# Exploring a minibinder's interface with hydroxyacylglutathione hydrolase

The target is hydroxyacylglutathione hydrolase from Maricaulis maris, and the starting design is a 64-residue minibinder.

Target sequence: MSELLIRQFPCLSDNYGFLIHDPDSGETATIDTPDADVILNEADQAGWSITQIWNTHHHFDHAGGNETIQALTGAKVVAPRYDRHRIPGISMEVEDGDVISLGDHKAKVFYTPGHTMGHVCYHMPMDGIAFVGDTLFALGCGRLFEGTPAEMWHSLSRLAALPDETRIYCAHEYTEANARFALSIDPDNHDLQVYAAMVEGERARGEPTVPTTIAAEKAANPFLRPDDPAIRARLGMEHDDDEEVFAEIRRRKDSF

Starting binder: MYNFDKGFTNEEIIRDYEYDIEKLTYLLERLIASGDNSPRIKLTRSIAISMIKEFKEEVEELKQ

The two are predicted to dock like this:
Amino acid sequence: MSELLIRQFPCLSDNYGFLIHDPDSGETATIDTPDADVILNEADQAGWSITQIWNTHHHFDHAGGNETIQALTGAKVVAPRYDRHRIPGISMEVEDGDVISLGDHKAKVFYTPGHTMGHVCYHMPMDGIAFVGDTLFALGCGRLFEGTPAEMWHSLSRLAALPDETRIYCAHEYTEANARFALSIDPDNHDLQVYAAMVEGERARGEPTVPTTIAAEKAANPFLRPDDPAIRARLGMEHDDDEEVFAEIRRRKDSF
Amino acid sequence: MYNFDKGFTNEEIIRDYEYDIEKLTYLLERLIASGDNSPRIKLTRSIAISMIKEFKEEVEELKQ
Repeated sequence: MSELLIRQFPCLSDNYGFLIHDPDSGETATIDTPDADVILNEADQAGWSITQIWNTHHHFDHAGGNETIQALTGAKVVAPRYDRHRIPGISMEVEDGDVISLGDHKAKVFYTPGHTMGHVCYHMPMDGIAFVGDTLFALGCGRLFEGTPAEMWHSLSRLAALPDETRIYCAHEYTEANARFALSIDPDNHDLQVYAAMVEGERARGEPTVPTTIAAEKAANPFLRPDDPAIRARLGMEHDDDEEVFAEIRRRKDSF
Repeated sequence: MYNFDKGFTNEEIIRDYEYDIEKLTYLLERLIASGDNSPRIKLTRSIAISMIKEFKEEVEELKQ
């Protein structure tokens, strides 16, 4: 099995586009379609032919380029079953636990409601990566457009259980703002302080903060740390359930 | 036009459309600023304009 090749590139104001390519099969997937023209140009520069689209959810900055890319390439659209009436042109509807392929590279689908009710993530365990859309961000998590705090906390808990070394590709460059909020919640966390300083340097140089890792997020991301005693003490929630603490963290971020 | 499952409030649906309008507007402004009039870019601009109009009309209807 050849090494999976990954191209990450900016799209729109703050999105990342992703192309993944298997040299052995010649298969190429775009993970979401924030900007069809940018995605097509990146594939052309790499010499790759797009053969699949893997959607995380229905928002325009994730599925909006599907029609154009499908028309120009014939790519098969893999998309969440929940979004079957919101994403046009689906070739394969996927649900929690489904396995899809790019050549010999396998992805396991995680149903991760919260940001939207249709959201899925793609975990490629043999490649050590996951595409998590708008469920998990570096030092953050997605806003709840459609799901509840309980649903998002469950979804995030499942992602946090992935192997520590898993590289996490999230869909937006929100990390600098997320770090500012995270420090307001957990100011004495050394891992967070180091992570935030690194992010400040990367963003000052125009460098991406994605991918991150499960290990780094478990150490520093307040949305994965509702059980942390220092966070709980700061919120006055020492005796609340993890889900209630998560919900309060999300509420404070929404008003920050 | 999106098909929402039963149980979403008008406010929830409006937030979803307004998010997409913001992203579409950014894309449209970039395509206009590029000065590129190739057939693919002209088509993409036309689609974005149509989607923005449709989504704004839906938002206005839901607010009534």

The binder has two helices and an N-terminal loop. Its first helix lies across target loops carrying L12, S13, H58 to D61, and F145. The second helix reaches the target's D37, L40, N41 and L72, while the N-terminal loop rests near the target's Y82 and M117.

All structures here are models, and every effect on binding is an estimate that has not been tested in the lab. Each variant is built on the best design so far, the incumbent, and compared with it. Substitutions are always in the binder.

## 1. L24F

L24, in the binder's first helix, packs against the target's F60. According to the prediction, phenylalanine here makes the binder much worse at holding the target.

The variant has no reliable docking position, so there are no new contacts to inspect. The larger, stiffer ring probably doesn't fit beside F60. The starting design remains the incumbent.

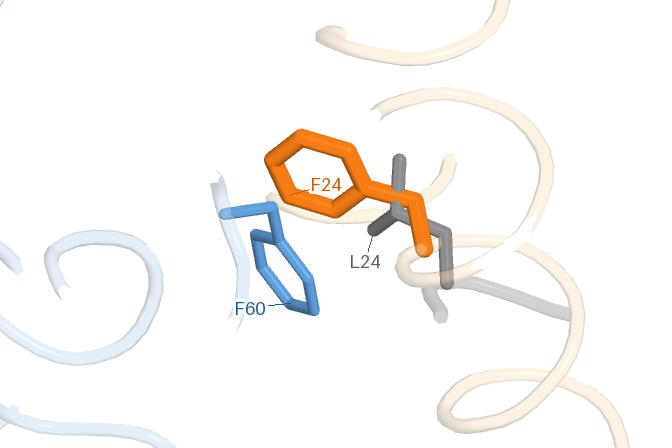
L24F near the target's F60, with the old side chain in gray, the new one in orange and target residues in blue. Dashes in these pictures mark polar contacts in a single prediction; the text counts only contacts that most of the models share.

## 2. Y26F

Further along that helix, Y26 leans on the target's L12 and S13. Swapping it for phenylalanine is a probable wash.

F26 touches the same residues, which suggests that the ring does the work and the hydroxyl adds little. The incumbent keeps Y26.

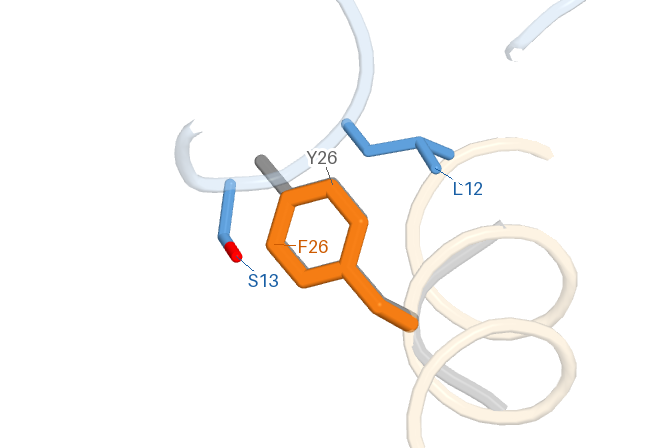
Y26F beside the target's L12 and S13.

## 3. L24A

The leucine against the target's F60 now becomes alanine. Carrying L24A, the binder is greatly improved in predicted binding, and it becomes the incumbent.

A24 still touches F60, and the binder's K23 now does too. Elsewhere, binder F4 meets target Y82 and binder L43 meets target T68, while binder Y2 leaves the target's H58 and R86. Taken with L24F, this suggests that space is tight and a small side chain lets the helix settle around F60.

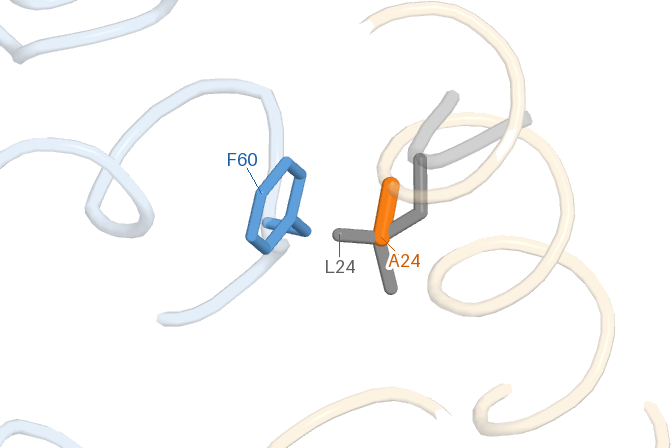
L24A next to the target's F60.

## 4. D20V

The binder's D20, a helical turn from A24, packs against the target's H59 and F60 and hydrogen-bonds to the F60 backbone. With valine in its place, the model expects a far weaker hold on the target.

No dependable pose emerges. Valine's side chain cannot hydrogen-bond, so it may leave a polar backbone group covered without a partner, and its branched shape may also crowd the site. D20 stays.

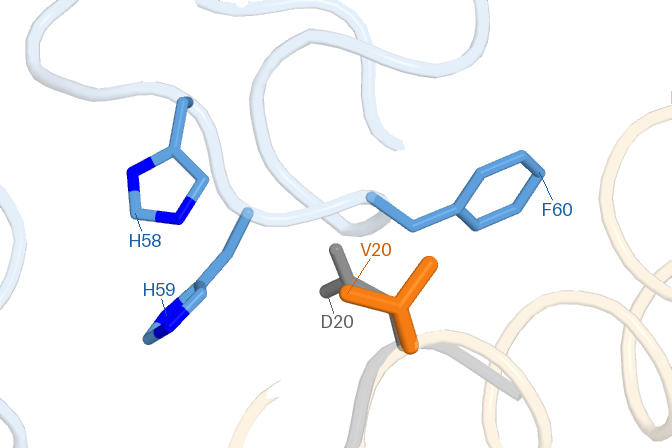
D20V laid onto the earlier design's pose, with the target's H58, H59 and F60.

## 5. A48I

A48, in the binder's second helix, has no consistent contact with the target. Isoleucine here is a probable improvement, and this variant takes over as incumbent.

I48 reaches the target's F60, likely adding hydrophobic packing across a gap that alanine cannot span. The binder's L43 also shifts from target T68 to L72, and binder R30 loses its salt bridge to target D35. F60 seems to favor a small neighbor at position 24 and a larger one at 48.

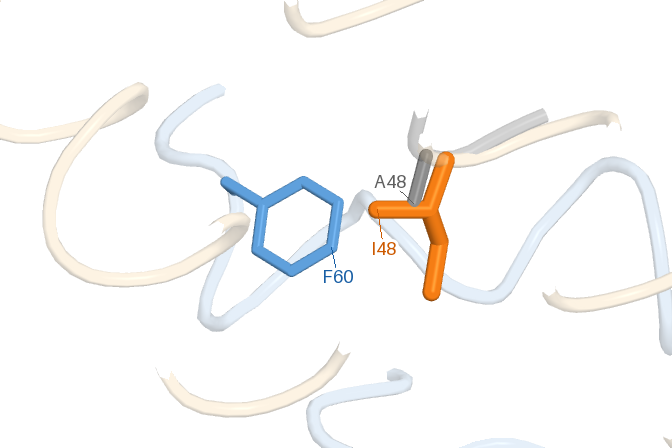
A48I and the target's F60.

## 6. R15K

In the incumbent's first helix, R15 hydrogen-bonds to the backbone of the target's L144 and F145 and rests against F145. With lysine instead, the binder is essentially unchanged in computed binding.

K15 finds no lasting contact, while binder R40 gains a salt bridge to target D44. Either the arginine's contacts are worth little or the new bridge offsets their loss. R15 is retained.

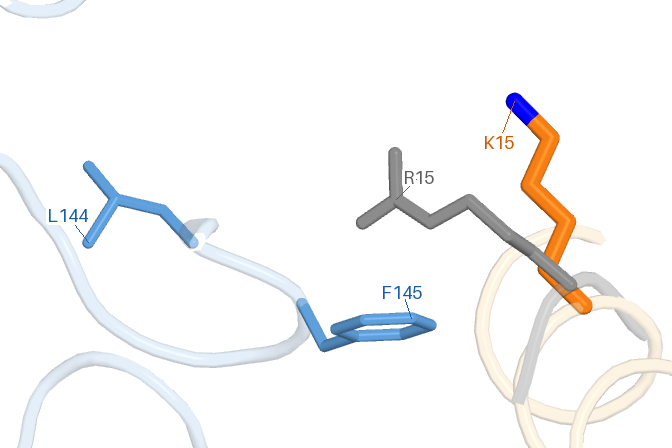
R15K near the target's L144 and F145.

## 7. D20S

Serine replaces the aspartate that touches the target's H59 and F60 and bonds to the F60 backbone. According to the prediction, the binder is no better or worse at holding the target.

S20 loses the H59 contact but keeps the F60 packing and hydrogen bond. That bond, which valine cannot offer, appears to matter more than the negative charge. The incumbent stands.

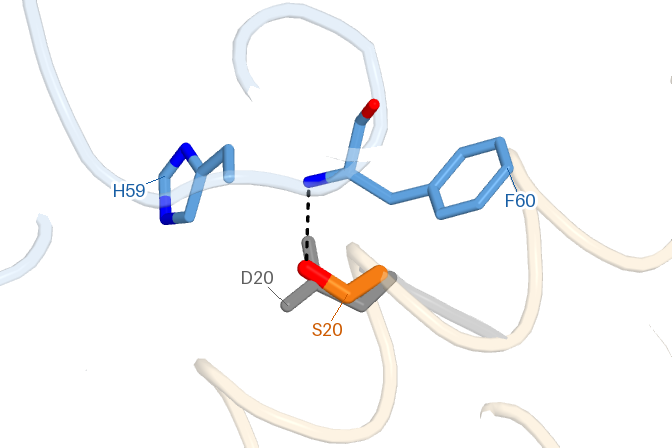
D20S with the target's H59 and F60.

## 8. Y19F and R40E

The binder's Y19 sits against the target's H59, D61 and F145 and hydrogen-bonds to D61. In the second helix, R40 forms a salt bridge with target D37, hydrogen-bonds to N41, and packs on L40 and L72. Changing them to phenylalanine and glutamate is a probable impairment, and a large one.

F19 keeps H59 and F145 but loses D61, and E40 touches only L72. Binder R15 also stops packing against F145. Both the missing hydroxyl and a negative charge near acidic D37 are plausible costs, and this variant cannot separate them. Neither substitution is kept.

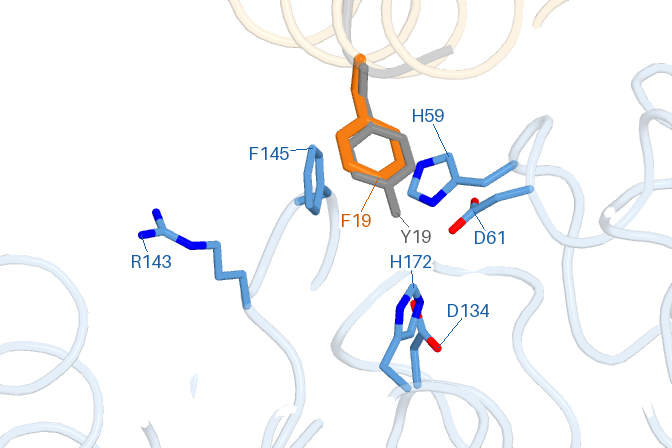
Y19F among the target's H59, D61, D134, R143, F145 and H172.

## 9. Y2F

In the incumbent, Y2 of the N-terminal loop lies against the target's Y82 and Y111. Carrying phenylalanine there, the binder is about level in predicted binding.

F2 has no stable contact, and the bridge from binder R40 to target D44 appears again. The tip of the loop may simply contribute little. The substitution is set aside.

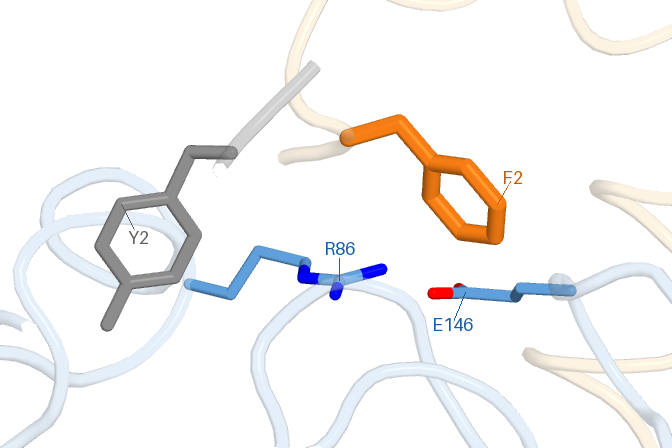
Y2F with the old binder laid onto the new pose, showing the target's R86 and E146.

## 10. R15Q

Glutamine replaces the arginine that reaches the target's L144 and F145. The model finds the binder's hold neither stronger nor weaker.

Like lysine, Q15 makes no persistent contact, and this time no new bridge appears elsewhere. Both the charge and the contacts of R15 look dispensable, though the incumbent keeps it.

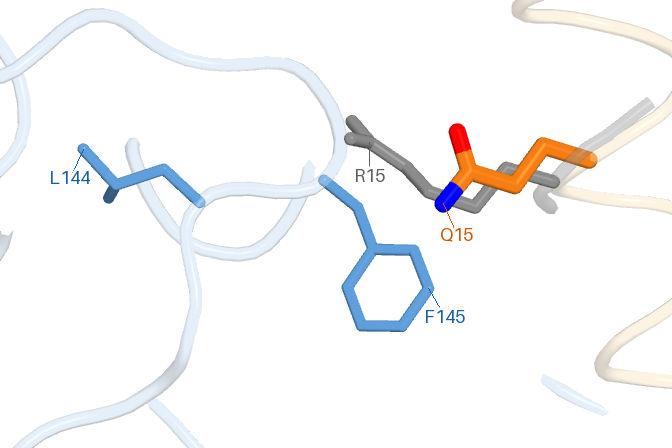
R15Q near the target's L144 and F145.

## 11. K6D

K6, in the binder's loop, packs against the target's M117 and forms a salt bridge with E151. Reversing its charge with aspartate comes out as a likely wash.

D6 gives up those partners and hydrogen-bonds to the target's Y82. A flexible loop can presumably trade one modest interaction for another. K6 stays.

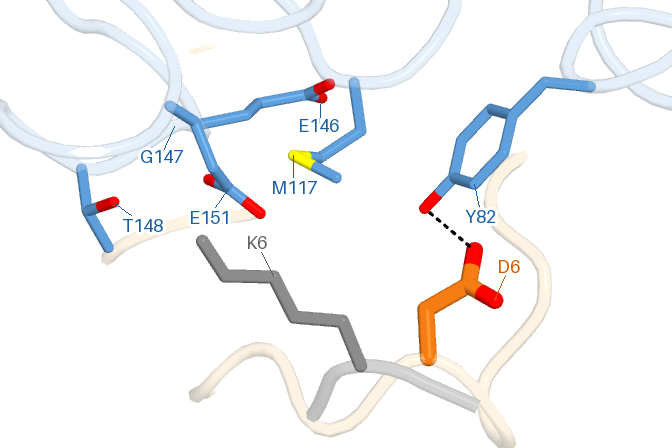
K6D with the target's Y82, M117, E146, G147, T148 and E151.

## 12. K6L and F8L

Leucine replaces both K6, with its contacts to the target's M117 and E151, and the nearby F8, which rests on target E146. With the pair, modeled binding is about the same as the incumbent's.

L6 packs against the target's Y82 and R86, and its backbone hydrogen-bonds to Y82. L8 still touches E146. The loop again seems able to rearrange at little cost, and the incumbent is unchanged.

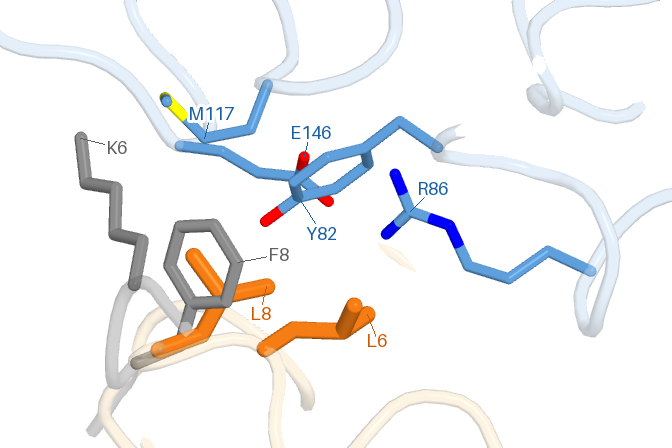
K6L and F8L with the old binder laid onto the new pose, showing the target's Y82, R86, M117 and E146.

## 13. D20N

D20, which contacts the target's H59 and bonds to the F60 backbone, becomes its neutral counterpart, asparagine. The prediction has the binder holding the target about as well as before.

N20 loses H59 but preserves the hydrogen bond and packing with F60. Binder R15 loses its F145 contacts, and binder R40 picks up target D44. Aspartate, serine and asparagine all bond to the F60 backbone, which likely sets them apart from valine. D20 remains.

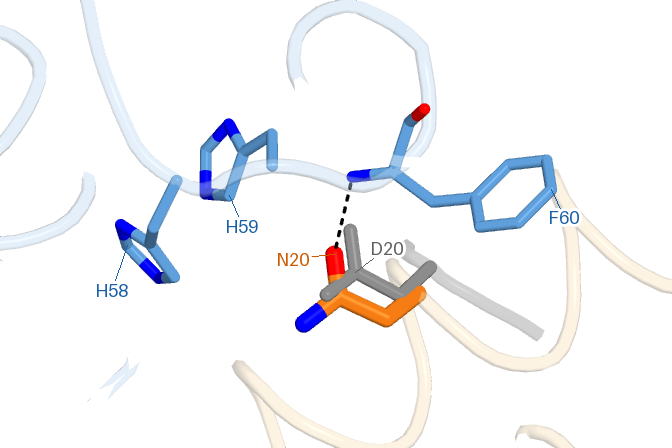
D20N beside the target's H58, H59 and F60.

## 14. Y2N

Asparagine takes the place of the loop tyrosine lying on the target's Y82 and Y111. The expected effect on binding is another wash.

N2 touches the target's H85 instead, and binder R15 no longer packs against F145. As with Y2F, the tyrosine's contacts seem easy to do without. The variant is not adopted.

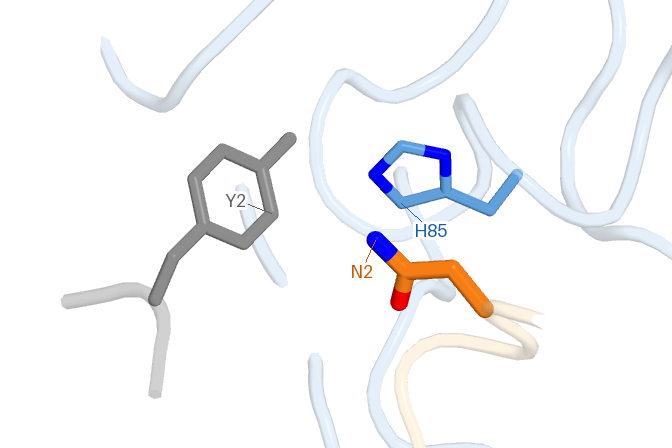
Y2N with the old binder laid onto the new pose, showing the target's H85.

## 15. N3I and Y19V

The backbone of the binder's N3 hydrogen-bonds to the target's Y82, while Y19 engages target H59, D61 and F145. Carrying isoleucine at 3 and valine at 19, the binder is severely impaired in predicted binding.

Neither new residue keeps a regular contact, and binder R15 lets go of F145. New salt bridges from binder K23 to target D61 and from binder R40 to target D44 don't make up the difference. Losing the tyrosine is a natural suspect, but N3I may share the blame. Both are dropped.

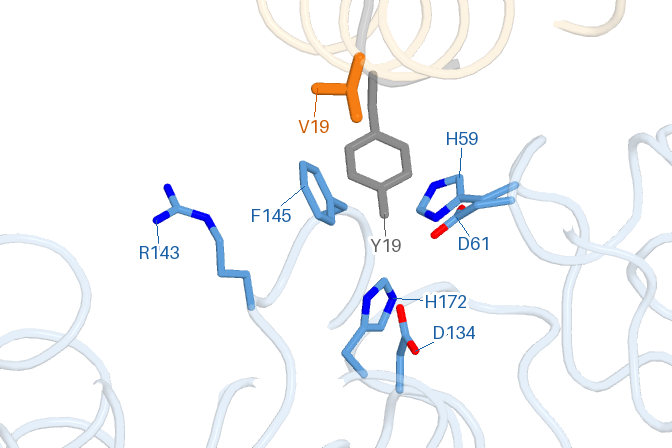
Y19V among the target's H59, D61, D134, R143, F145 and H172.

## 16. Y19N

This time Y19 changes alone, with asparagine replacing the side chain that spans the target's H59, D61 and F145. According to the prediction, the binder becomes much worse at holding the target.

N19 has no sustained contact. Binder R15 loses F145 and binder Y26 loses target S13, while the same K23 and R40 bridges appear. This variant isolates position 19: polarity alone is not enough, probably because asparagine lacks tyrosine's reach and broad ring. Y19 stays.

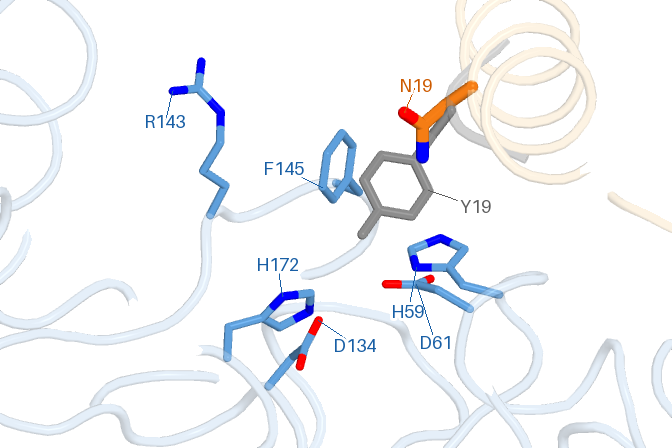
Y19N among the target's H59, D61, D134, R143, F145 and H172.

## 17. F8L and E12Q

F8, resting on the target's E146, becomes leucine, and E12, a first-helix residue with no regular target contact, becomes glutamine. Together they are a probable improvement, and the variant becomes the incumbent.

L8 keeps E146, and Q12 just grazes the target's F145 and E146. The binder's D16 loses its hydrogen bond to target H58, gains a salt bridge to R86, and packs against E146. Removing a negative charge near E146 may ease repulsion. F8L brought no gain alongside K6L, but neither of the present substitutions is tested alone, so the credit belongs to the pair.

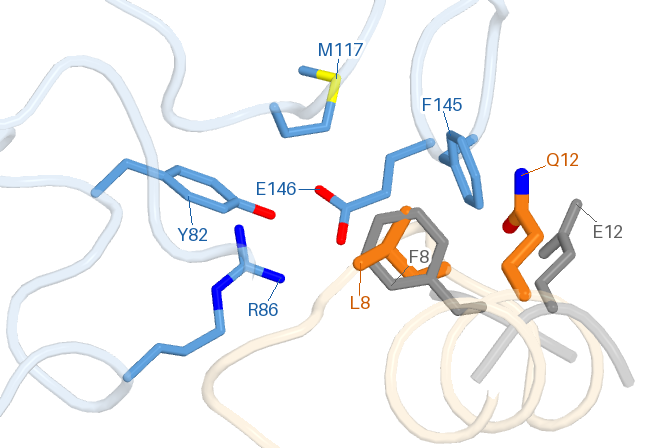
F8L and E12Q with the target's Y82, R86, M117, F145 and E146.

## What this target wants

The best design overall carries F8L, E12Q, L24A and A48I. It has a confidently modeled interface and is predicted to bind far better than the start.

Final binder: MYNFDKGLTNEQIIRDYEYDIEKATYLLERLIASGDNSPRIKLTRSIIISMIKEFKEEVEELKQ

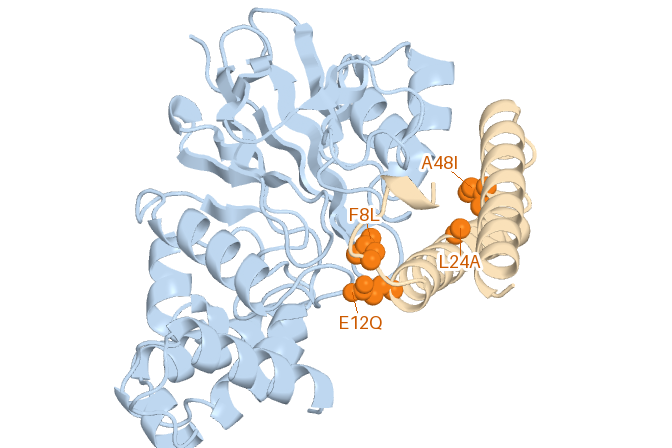
The final complex, with the target in pale blue, the binder in pale orange and the side chains that differ from the start as orange spheres.

The predictions favor a close fit around the target's F60, which binder positions 20, 23, 24, 27, 48 and 51 surround. They prefer small alanine at 24 and larger, hydrophobic isoleucine at 48. At 20, they accept compact polar side chains that can hydrogen-bond to the F60 backbone, charged or not.

They also favor tyrosine at 19, with its ring against the target's H59 and F145 and its hydroxyl reaching D61. Every variant without it fares much worse, though the hydroxyl's own share is unresolved. Arginine at 40 is a sensible match for the target's D37, but it is never changed alone. Leucine at 8 and glutamine at 12 are favored as a pair near the target's E146.

There is more freedom at 2, 6 and 15, and either tyrosine or phenylalanine serves at 26. What the predictions warn against is bulk at 24, valine at 20, a short side chain at 19, and the combination of Y19F with R40E.